# Tuning a minibinder against a putative acyl carrier protein

The starting design was a 78-residue minibinder that rested two of its helices against a putative acyl carrier protein from Parvularculaceae. Every structure and binding outcome described here was computed, and none was measured.

Target sequence: MNSADIDRAVVGILERFTDDWGVDHQITPDSQIVADLEFESIDVIQLVVAIEQHFGIRNMGFDELLMKDGKYVDDLTVRQIADFINKKINGA

Starting binder sequence: SFDFILFLLKRRHPDLIDEAKAAGNTDLVAEQEAVFAEYLGKWDRLEATGQLSNDSVFDLVSGYRVAVKSIIRKLKAQ

The predicted pose of the binder on its target:
Amino acid sequence: MNSADIDRAVVGILERFTDDWGVDHQITPDSQIVADLEFESIDVIQLVVAIEQHFGIRNMGFDELLMKDGKYVDDLTVRQIADFINKKINGA
Amino acid sequence: SFDFILFLLKRRHPDLIDEAKAAGNTDLVAEQEAVFAEYLGKWDRLEATGQLSNDSVFDLVSGYRVAVKSIIRKLKAQ
Repeated sequence: MNSADIDRAVVGILERFTDDWGVDHQITPDSQIVADLEFESIDVIQLVVAIEQHFGIRNMGFDELLMKDGKYVDDLTVRQIADFINKKINGA
Repeated sequence: SFDFILFLLKRRHPDLIDEAKAAGNTDLVAEQEAVFAEYLGKWDRLEATGQLSNDSVFDLVSGYRVAVKSIIRKLKAQ
């Protein structure tokens, strides 16, 4: 699966969340899920399980993405999420 | 593995309890405790019967999220 396919999948998953919320934000690679898309911590958990369900993969190691130095990151961009998935699927 | 998903759920629960306590809302403390116990019980049953899967975990987390969003909305309304 190439990088463009992964980007489209991530945007599609995020659009399913935001469509129900009425968030009027065009999702781009620079979009921040908390600041721009108004995700709360529980939404991040559901995002993780939605990604694993979509790709059919268990244990993608989302602790690597979500935590730095034993603490939760404050926010993530679409780019960061997509690059993480690409690394786990393709080994890059 | 689903162990990290469970870890996130268990980690978020005390944060919601602390927020409700800081707001002085003992009803929301009780509500979060009941919701978490219900959904942890559902998780334990799925695990015990070998039914943990991407689909069943997605469904469980989706239901838990709906219940938790209600609590968060009440906390923000204070």

The binder's first helix laid Phe4, Ile5, Leu8 and Leu9 over a mostly hydrophobic patch that included the target's Ile45, Val48, Val49, Phe62, Leu66 and Tyr72. Its third helix followed the target helix running from Ser41 to Gln53. There the binder's Phe58, Val61, Tyr64 and Val68 supplied packing, while its Arg65, Lys69 and Lys76 paired with the target's acidic Asp43 and Glu40.

## Asparagine in place of Phe2

The first mutant, with asparagine in place of the binder's Phe2, improved on the starting design in predicted affinity. The phenylalanine, in the opening loop, had leaned on the target's Arg58, whereas the asparagine made no lasting contact. Instead, the binder's Asp3 formed a salt bridge with Arg58, and its Asn54 settled against the target's Gly56 and Arg58. Removing the ring may have opened that arginine to better partners. The swap was kept.

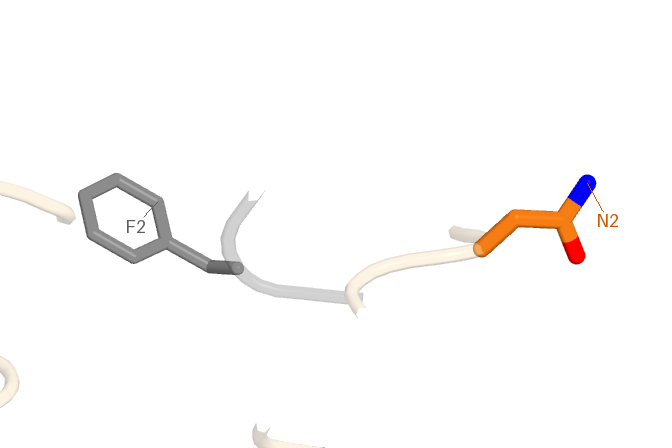
Asparagine (orange) in place of Phe2 (gray), with the old binder laid onto the new pose; target residues are blue in close-ups, but none is near enough to appear here. These views use one predicted model apiece and draw its polar contacts as dashes; some don't hold up in repeat predictions, and the text doesn't count them.

## Valine in place of Leu8

With valine in place of Leu8, the binder was predicted to hold the target far less firmly than the best design so far. From the first helix, leucine had reached both Ile45 and Tyr72 on the target. Valine reached only Ile45, and the binder's neighboring Leu9 lost touch with that residue. A shorter side chain probably filled this patch less well, and one branched next to the backbone also tends to suit a helix less. Leu8 stayed.

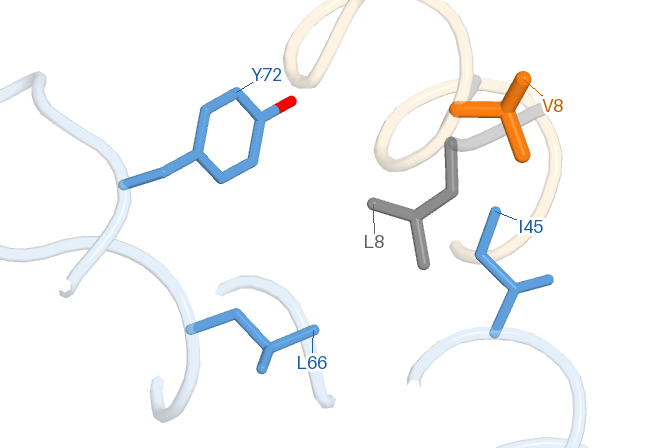
Valine in place of Leu8, with the target's Ile45, Leu66 and Tyr72.

## Phenylalanine in place of Ser53, arginine in place of Ser62

Introducing phenylalanine in place of the binder's Ser53 and arginine in place of its Ser62 sharply decreased predicted affinity. Ser53, in a loop, had only grazed the target's Arg58, while Ser62, in the third helix, had hydrogen-bonded to the target's Gln46. The mutant could not be placed reliably on the target, so its contacts are unknown. Crowding near Gln46 is plausible, but either swap could have been responsible. Both were dropped.

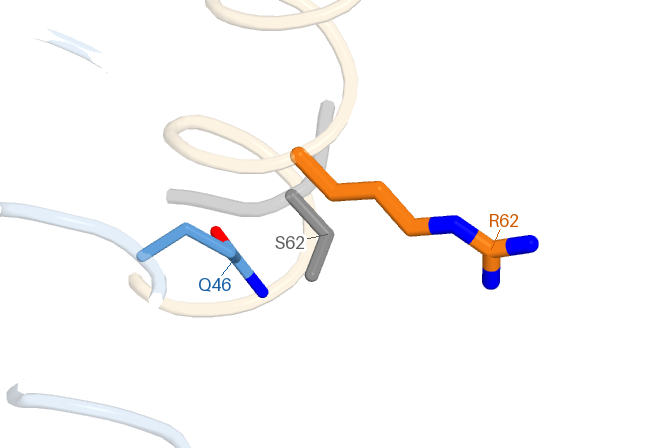
Arginine in place of Ser62, with the target's Gln46.

## Glutamine in place of Arg12, leucine in place of Asn54

Predicted affinity rose with glutamine in place of Arg12 and leucine in place of Asn54. In the first helix, arginine had rested on the target's Ser41 and Tyr72, and glutamine only brushed Ser41, Ile42 and Ile45. At the start of the third helix, asparagine had touched the target's Gln53, Gly56 and Arg58, and leucine lay across Glu52, Gly56, Ile57 and Arg58.

Leucine can cover the nonpolar stems of charged side chains, which may have helped offset the loss of the salt bridges from the binder's Asp3 to Arg58 and from its Lys69 to Glu40. Neither swap was tested alone, so the credit belongs to the pair. Both were carried forward.

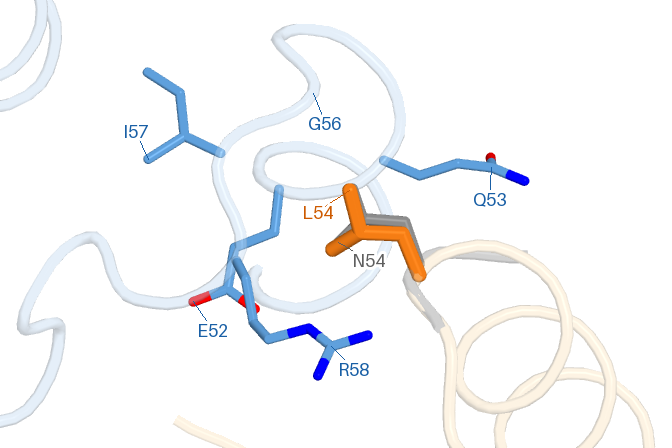
Leucine in place of Asn54, with the target's Glu52, Gln53, Gly56, Ile57 and Arg58.

## Isoleucine in place of Val61

With isoleucine in place of Val61, the modelled binder held the target about as firmly as the best design so far. Both side chains sat in the middle of the third helix against the target's Ile45, Gln46 and Val49. Isoleucine keeps valine's branching and adds one carbon, which the site apparently tolerated without rewarding. Valine was retained.

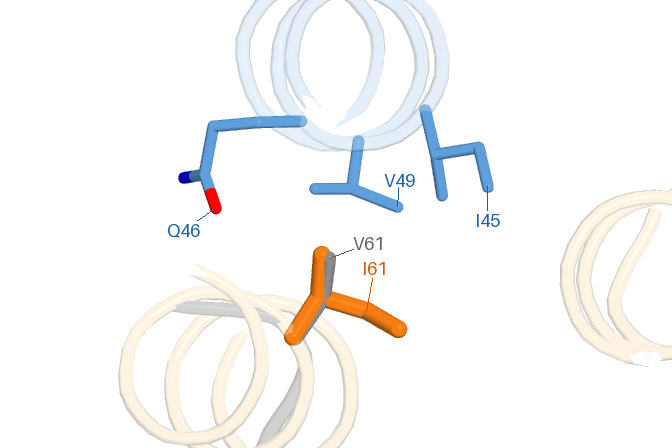
Isoleucine in place of Val61, with the target's Ile45, Gln46 and Val49.

## Alanine in place of Val68

Introducing alanine in place of Val68 greatly decreased the binder's computed affinity. Valine had pressed on the target's Ile42 from the third helix, and alanine had no stable contact with the target. The binder's Lys69 regained its salt bridge to Glu40 but stopped packing on Asp43, and its Ser62 lost a backbone hydrogen bond to Gln46. A lone methyl group was probably too small to cover Ile42, so the design kept Val68.

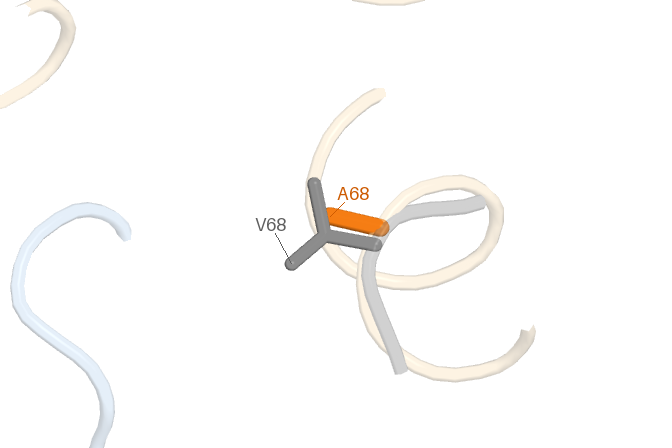
Alanine in place of Val68, with the old binder laid onto the new pose and no target residue near enough to draw.

## Valine in place of Leu8, alongside Gln12 and Leu54

Valine in place of Leu8, now in the design carrying Gln12 and Leu54, brought a steep decline in predicted affinity. This time valine touched both of leucine's partners, the target's Ile45 and Tyr72, so a missing tyrosine contact cannot explain both results. The binder's Ile5 came away from the target's Val48, and its Ser1 lost a backbone hydrogen bond to the target's Asn59. In both mutants another residue of the first helix lost its packing, suggesting that leucine helped seat the whole helix. Leu8 again stayed.

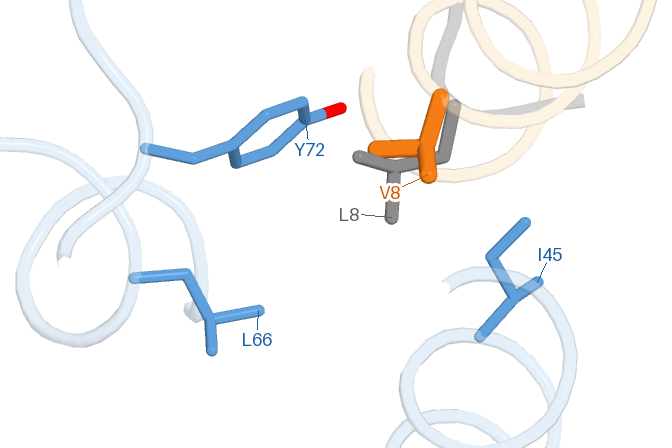
Valine in place of Leu8 in the updated binder, with the target's Ile45, Leu66 and Tyr72.

## Tyrosine in place of Leu54

With tyrosine in place of Leu54, the binder was expected to hold the target less firmly. Tyrosine kept leucine's partners, added the target's Gln53, and hydrogen-bonded to the target backbone at Gly56 and Arg58. The binder's Ser1 lost its bond to Asn59, but the contacts do not really account for the decline. A longer list of contacts did not mean a better prediction, and leucine remained.

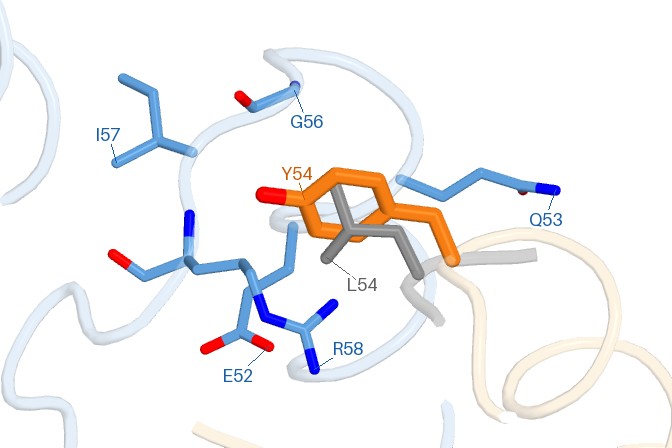
Tyrosine in place of Leu54, with the target's Glu52, Gln53, Gly56, Ile57 and Arg58.

## Leucine in place of Val61

Introducing leucine in place of Val61 decreased predicted affinity. Leucine met the same target residues, Ile45, Gln46 and Val49, but contacts shifted elsewhere. The binder's Arg11 gained a hydrogen bond to Tyr72 and its Phe58 engaged Gln46, while its Ser1, Phe4 and Leu54 let go of Asn59, Met67 and Gly56, respectively. Since isoleucine is the same size and was tolerated, shape was the likelier problem: leucine branches farther from the backbone. The swap was discarded.

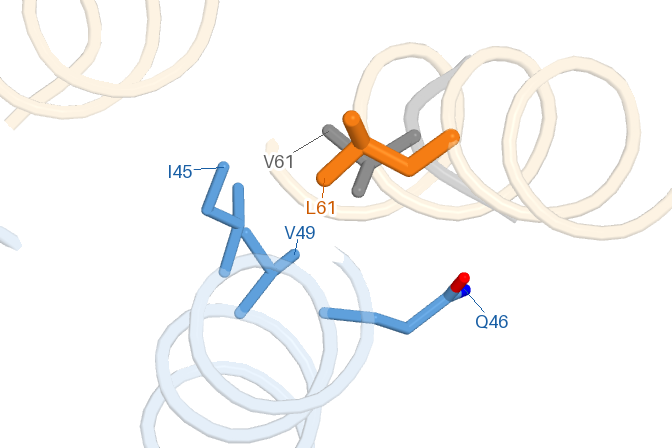
Leucine in place of Val61, with the target's Ile45, Gln46 and Val49.

## Glutamine in place of Arg65

Predicted affinity fell far below that of the best design so far with glutamine in place of Arg65. From the third helix, arginine had stretched along the target's Phe17, Ile42, Asp43 and Gln46 and formed a salt bridge with Asp43. Glutamine kept Ile42 and Gln46, but missed Phe17 and offered Asp43 only a neutral hydrogen bond. Both charge and reach probably counted in this acidic corner. Arg65 was kept.

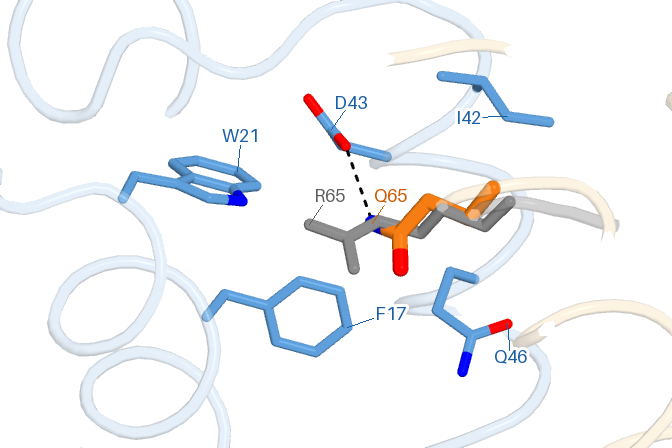
Glutamine in place of Arg65, with the target's Phe17, Trp21, Ile42, Asp43 and Gln46.

## Glutamate in place of Leu54, lysine in place of Arg65

With glutamate in place of Leu54 and lysine in place of Arg65, the binder was predicted to hold the target much less firmly. No trustworthy pose emerged. Glutamate put a negative charge where leucine had touched the target's Glu52, and lysine kept the positive charge that had paired with Asp43 but lacked arginine's broad, flat tip. Either could have hurt, and this mutant cannot separate them. Neither was adopted.

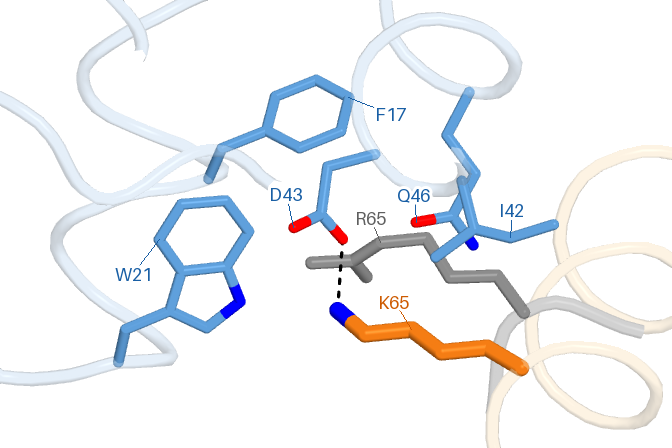
Lysine in place of Arg65, with the target's Phe17, Trp21, Ile42, Asp43 and Gln46.

## Tyrosine in place of Val61

Introducing tyrosine in place of Val61 caused a large drop in predicted affinity and left the binder's placement uncertain. The ring was probably too bulky for the space valine occupied among the target's Ile45, Gln46 and Val49. Together with the isoleucine and leucine mutants, this pointed to a snug site suited to compact side chains that branch near the backbone. Val61 stayed.

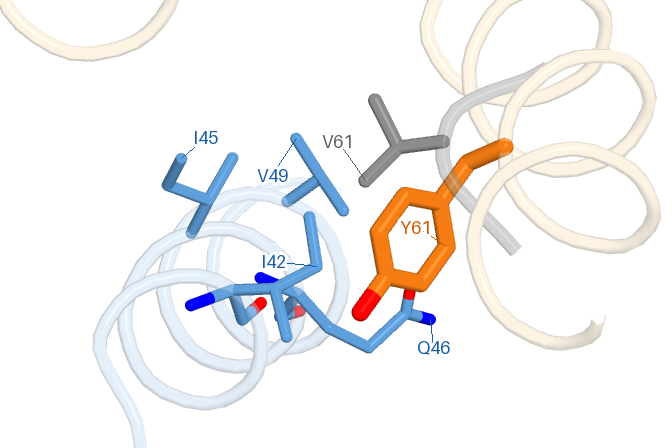
Tyrosine in place of Val61, with the mutant laid onto the earlier design's pose beside the target's Ile42, Ile45, Gln46 and Val49.

## Leucine in place of Phe4

Leucine in place of Phe4 made no clear difference to predicted affinity. Near the start of the first helix, phenylalanine had covered the target's Phe62, Asp63, Leu66 and Met67. Leucine kept only Phe62 and Asp63, while the binder's Phe7 moved against Tyr72, perhaps compensating. An aromatic ring seemed optional here, but with nothing gained, Phe4 remained.

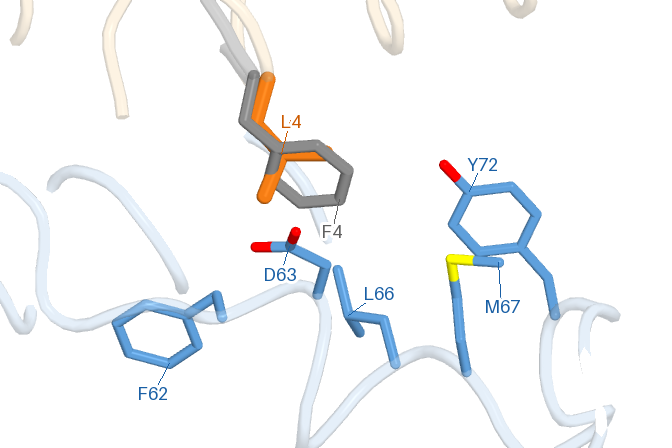
Leucine in place of Phe4, with the target's Phe62, Asp63, Leu66, Met67 and Tyr72.

## Glutamate in place of Ser53

With glutamate in place of the binder's Ser53, the modelled grip on the target was about as firm as before. Like serine, glutamate only skimmed the target's Arg58 from its loop, and the opposite charges formed no salt bridge. The binder's Ser1 lost its bond to Asn59 at no evident cost. The swap was not kept.

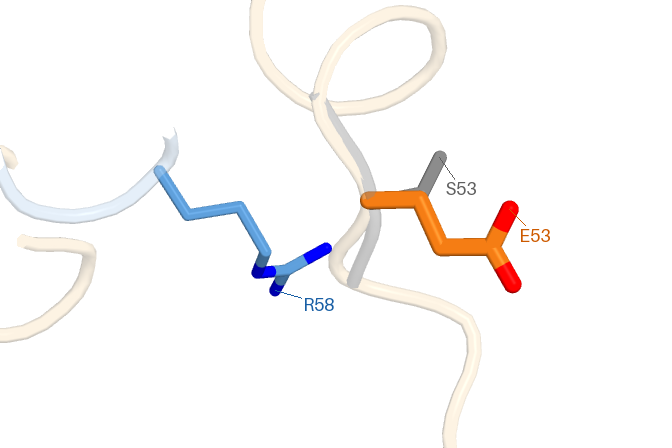
Glutamate in place of Ser53, with the target's Arg58.

## Alanine in place of Ser70

Introducing alanine in place of Ser70 left computed affinity essentially unchanged. Neither residue made a persistent contact with the target from this spot on the third helix. Alanine generally favors helices more than serine does, but no benefit showed, and serine stayed.

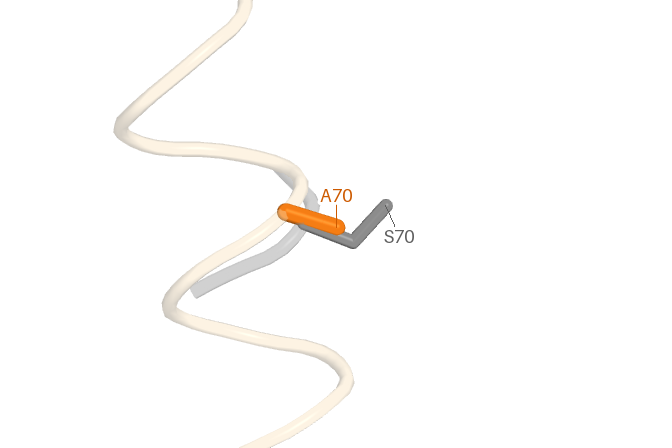
Alanine in place of Ser70, with no target residue near enough to draw.

## Isoleucine in place of Phe7

Predicted affinity improved on the best design so far with isoleucine in place of Phe7. Both residues, in the first helix, only grazed the target's Tyr72, so direct contacts do not explain the gain. Elsewhere, the binder's Leu8 now reached the target's Leu66 and its Asp3 regained the salt bridge with Arg58, while its Ser1 lost the bond to Asn59. The smaller side chain may have let the helix settle more favorably. This swap was carried forward.

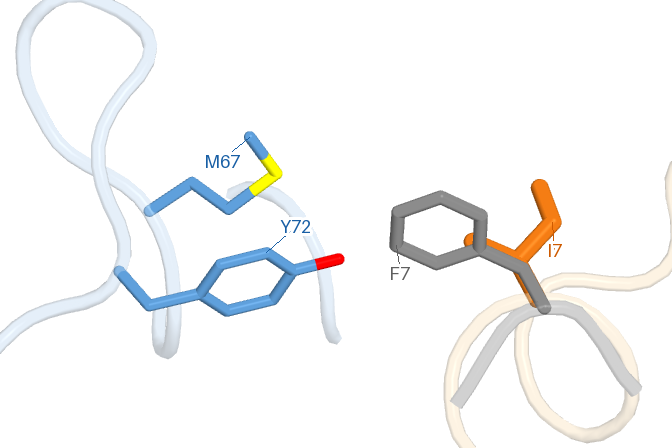
Isoleucine in place of Phe7, with the target's Met67 and Tyr72.

## Phenylalanine in place of Ile5, glutamine in place of Asp55

With phenylalanine in place of Ile5 and glutamine in place of Asp55, the binder was predicted to hold the target far less firmly. Isoleucine had nestled against the target's Val48 and Val49, whereas phenylalanine met Ile45 instead. The binder's Leu9 and Gln12 came off Ile45 and its Leu8 off Leu66, though its Arg11 and Gln12 found new hydrogen bonds. In the third helix, glutamine preserved aspartate's hydrogen bond to the target's Gln53. The contacts hint that the ring disturbed the first helix, but the swaps were not tested separately. Both were dropped.

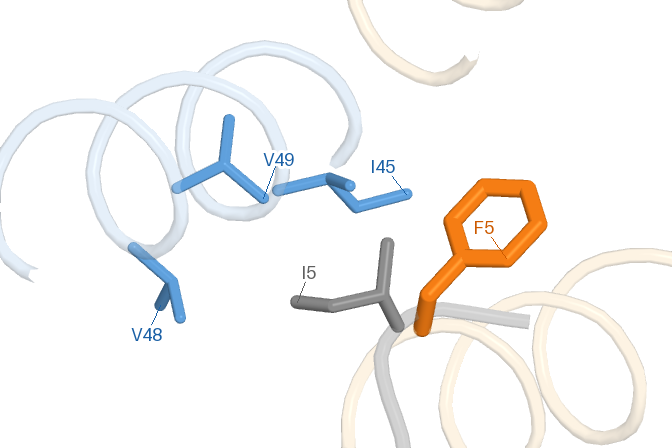
Phenylalanine in place of Ile5, with the target's Ile45, Val48 and Val49.

## Tyrosine in place of Phe58

Introducing tyrosine in place of the binder's Phe58 left predicted affinity about where it was. Both rings lay on the target's Val49, Ala50 and Gln53 from the third helix, and the added hydroxyl found no hydrogen-bonding partner on the target. Phenylalanine was retained.

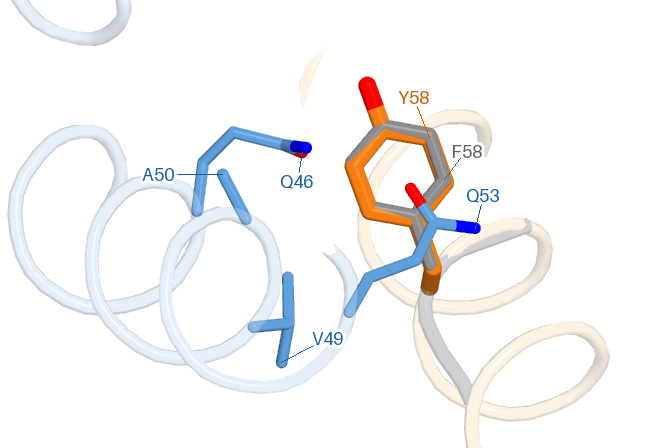
Tyrosine in place of Phe58, with the target's Gln46, Val49, Ala50 and Gln53.

## The final design and what this target wants

The best design overall had asparagine in place of Phe2, isoleucine in place of Phe7, glutamine in place of Arg12 and leucine in place of Asn54. Its interface was modelled with confidence, and its predicted binding was far better than that of the starting design.

Final binder sequence: SNDFILILLKRQHPDLIDEAKAAGNTDLVAEQEAVFAEYLGKWDRLEATGQLSLDSVFDLVSGYRVAVKSIIRKLKAQ

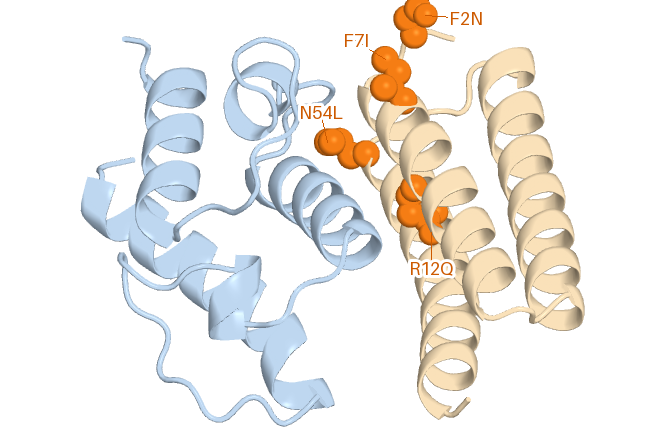
The whole final complex, with the target in pale blue, the binder in pale orange and the side chains that differ from the start as orange spheres.

The predictions favored closely fitted hydrophobic side chains over the target's Ile42, Ile45, Val48 and Val49. On the binder, that meant leucine at position 8, valine or isoleucine at 61, and valine at 68, with Ile5 retained. Position 58 accepted either aromatic ring tried, and position 4 accepted phenylalanine or leucine.

Around that core, the predictions favored the binder's Arg65 against the target's Asp43. The final design also paired its Lys69 with Asp43, its Lys76 with Glu40 and its Ser62 with Gln46, though none of these was tested alone. Near the target's Arg58, the favored binder had asparagine at position 2, a salt bridge from Asp3, and leucine at 54, which arrived together with Gln12 and did better than tyrosine.

The changes to avoid, by these predictions, were shortening the binder's Leu8 or Val68, putting leucine or tyrosine at 61, and trading Arg65 for neutral glutamine. The gains came from the margins of the interface, including the replacement of the rings at positions 2 and 7, while the core stayed as it began.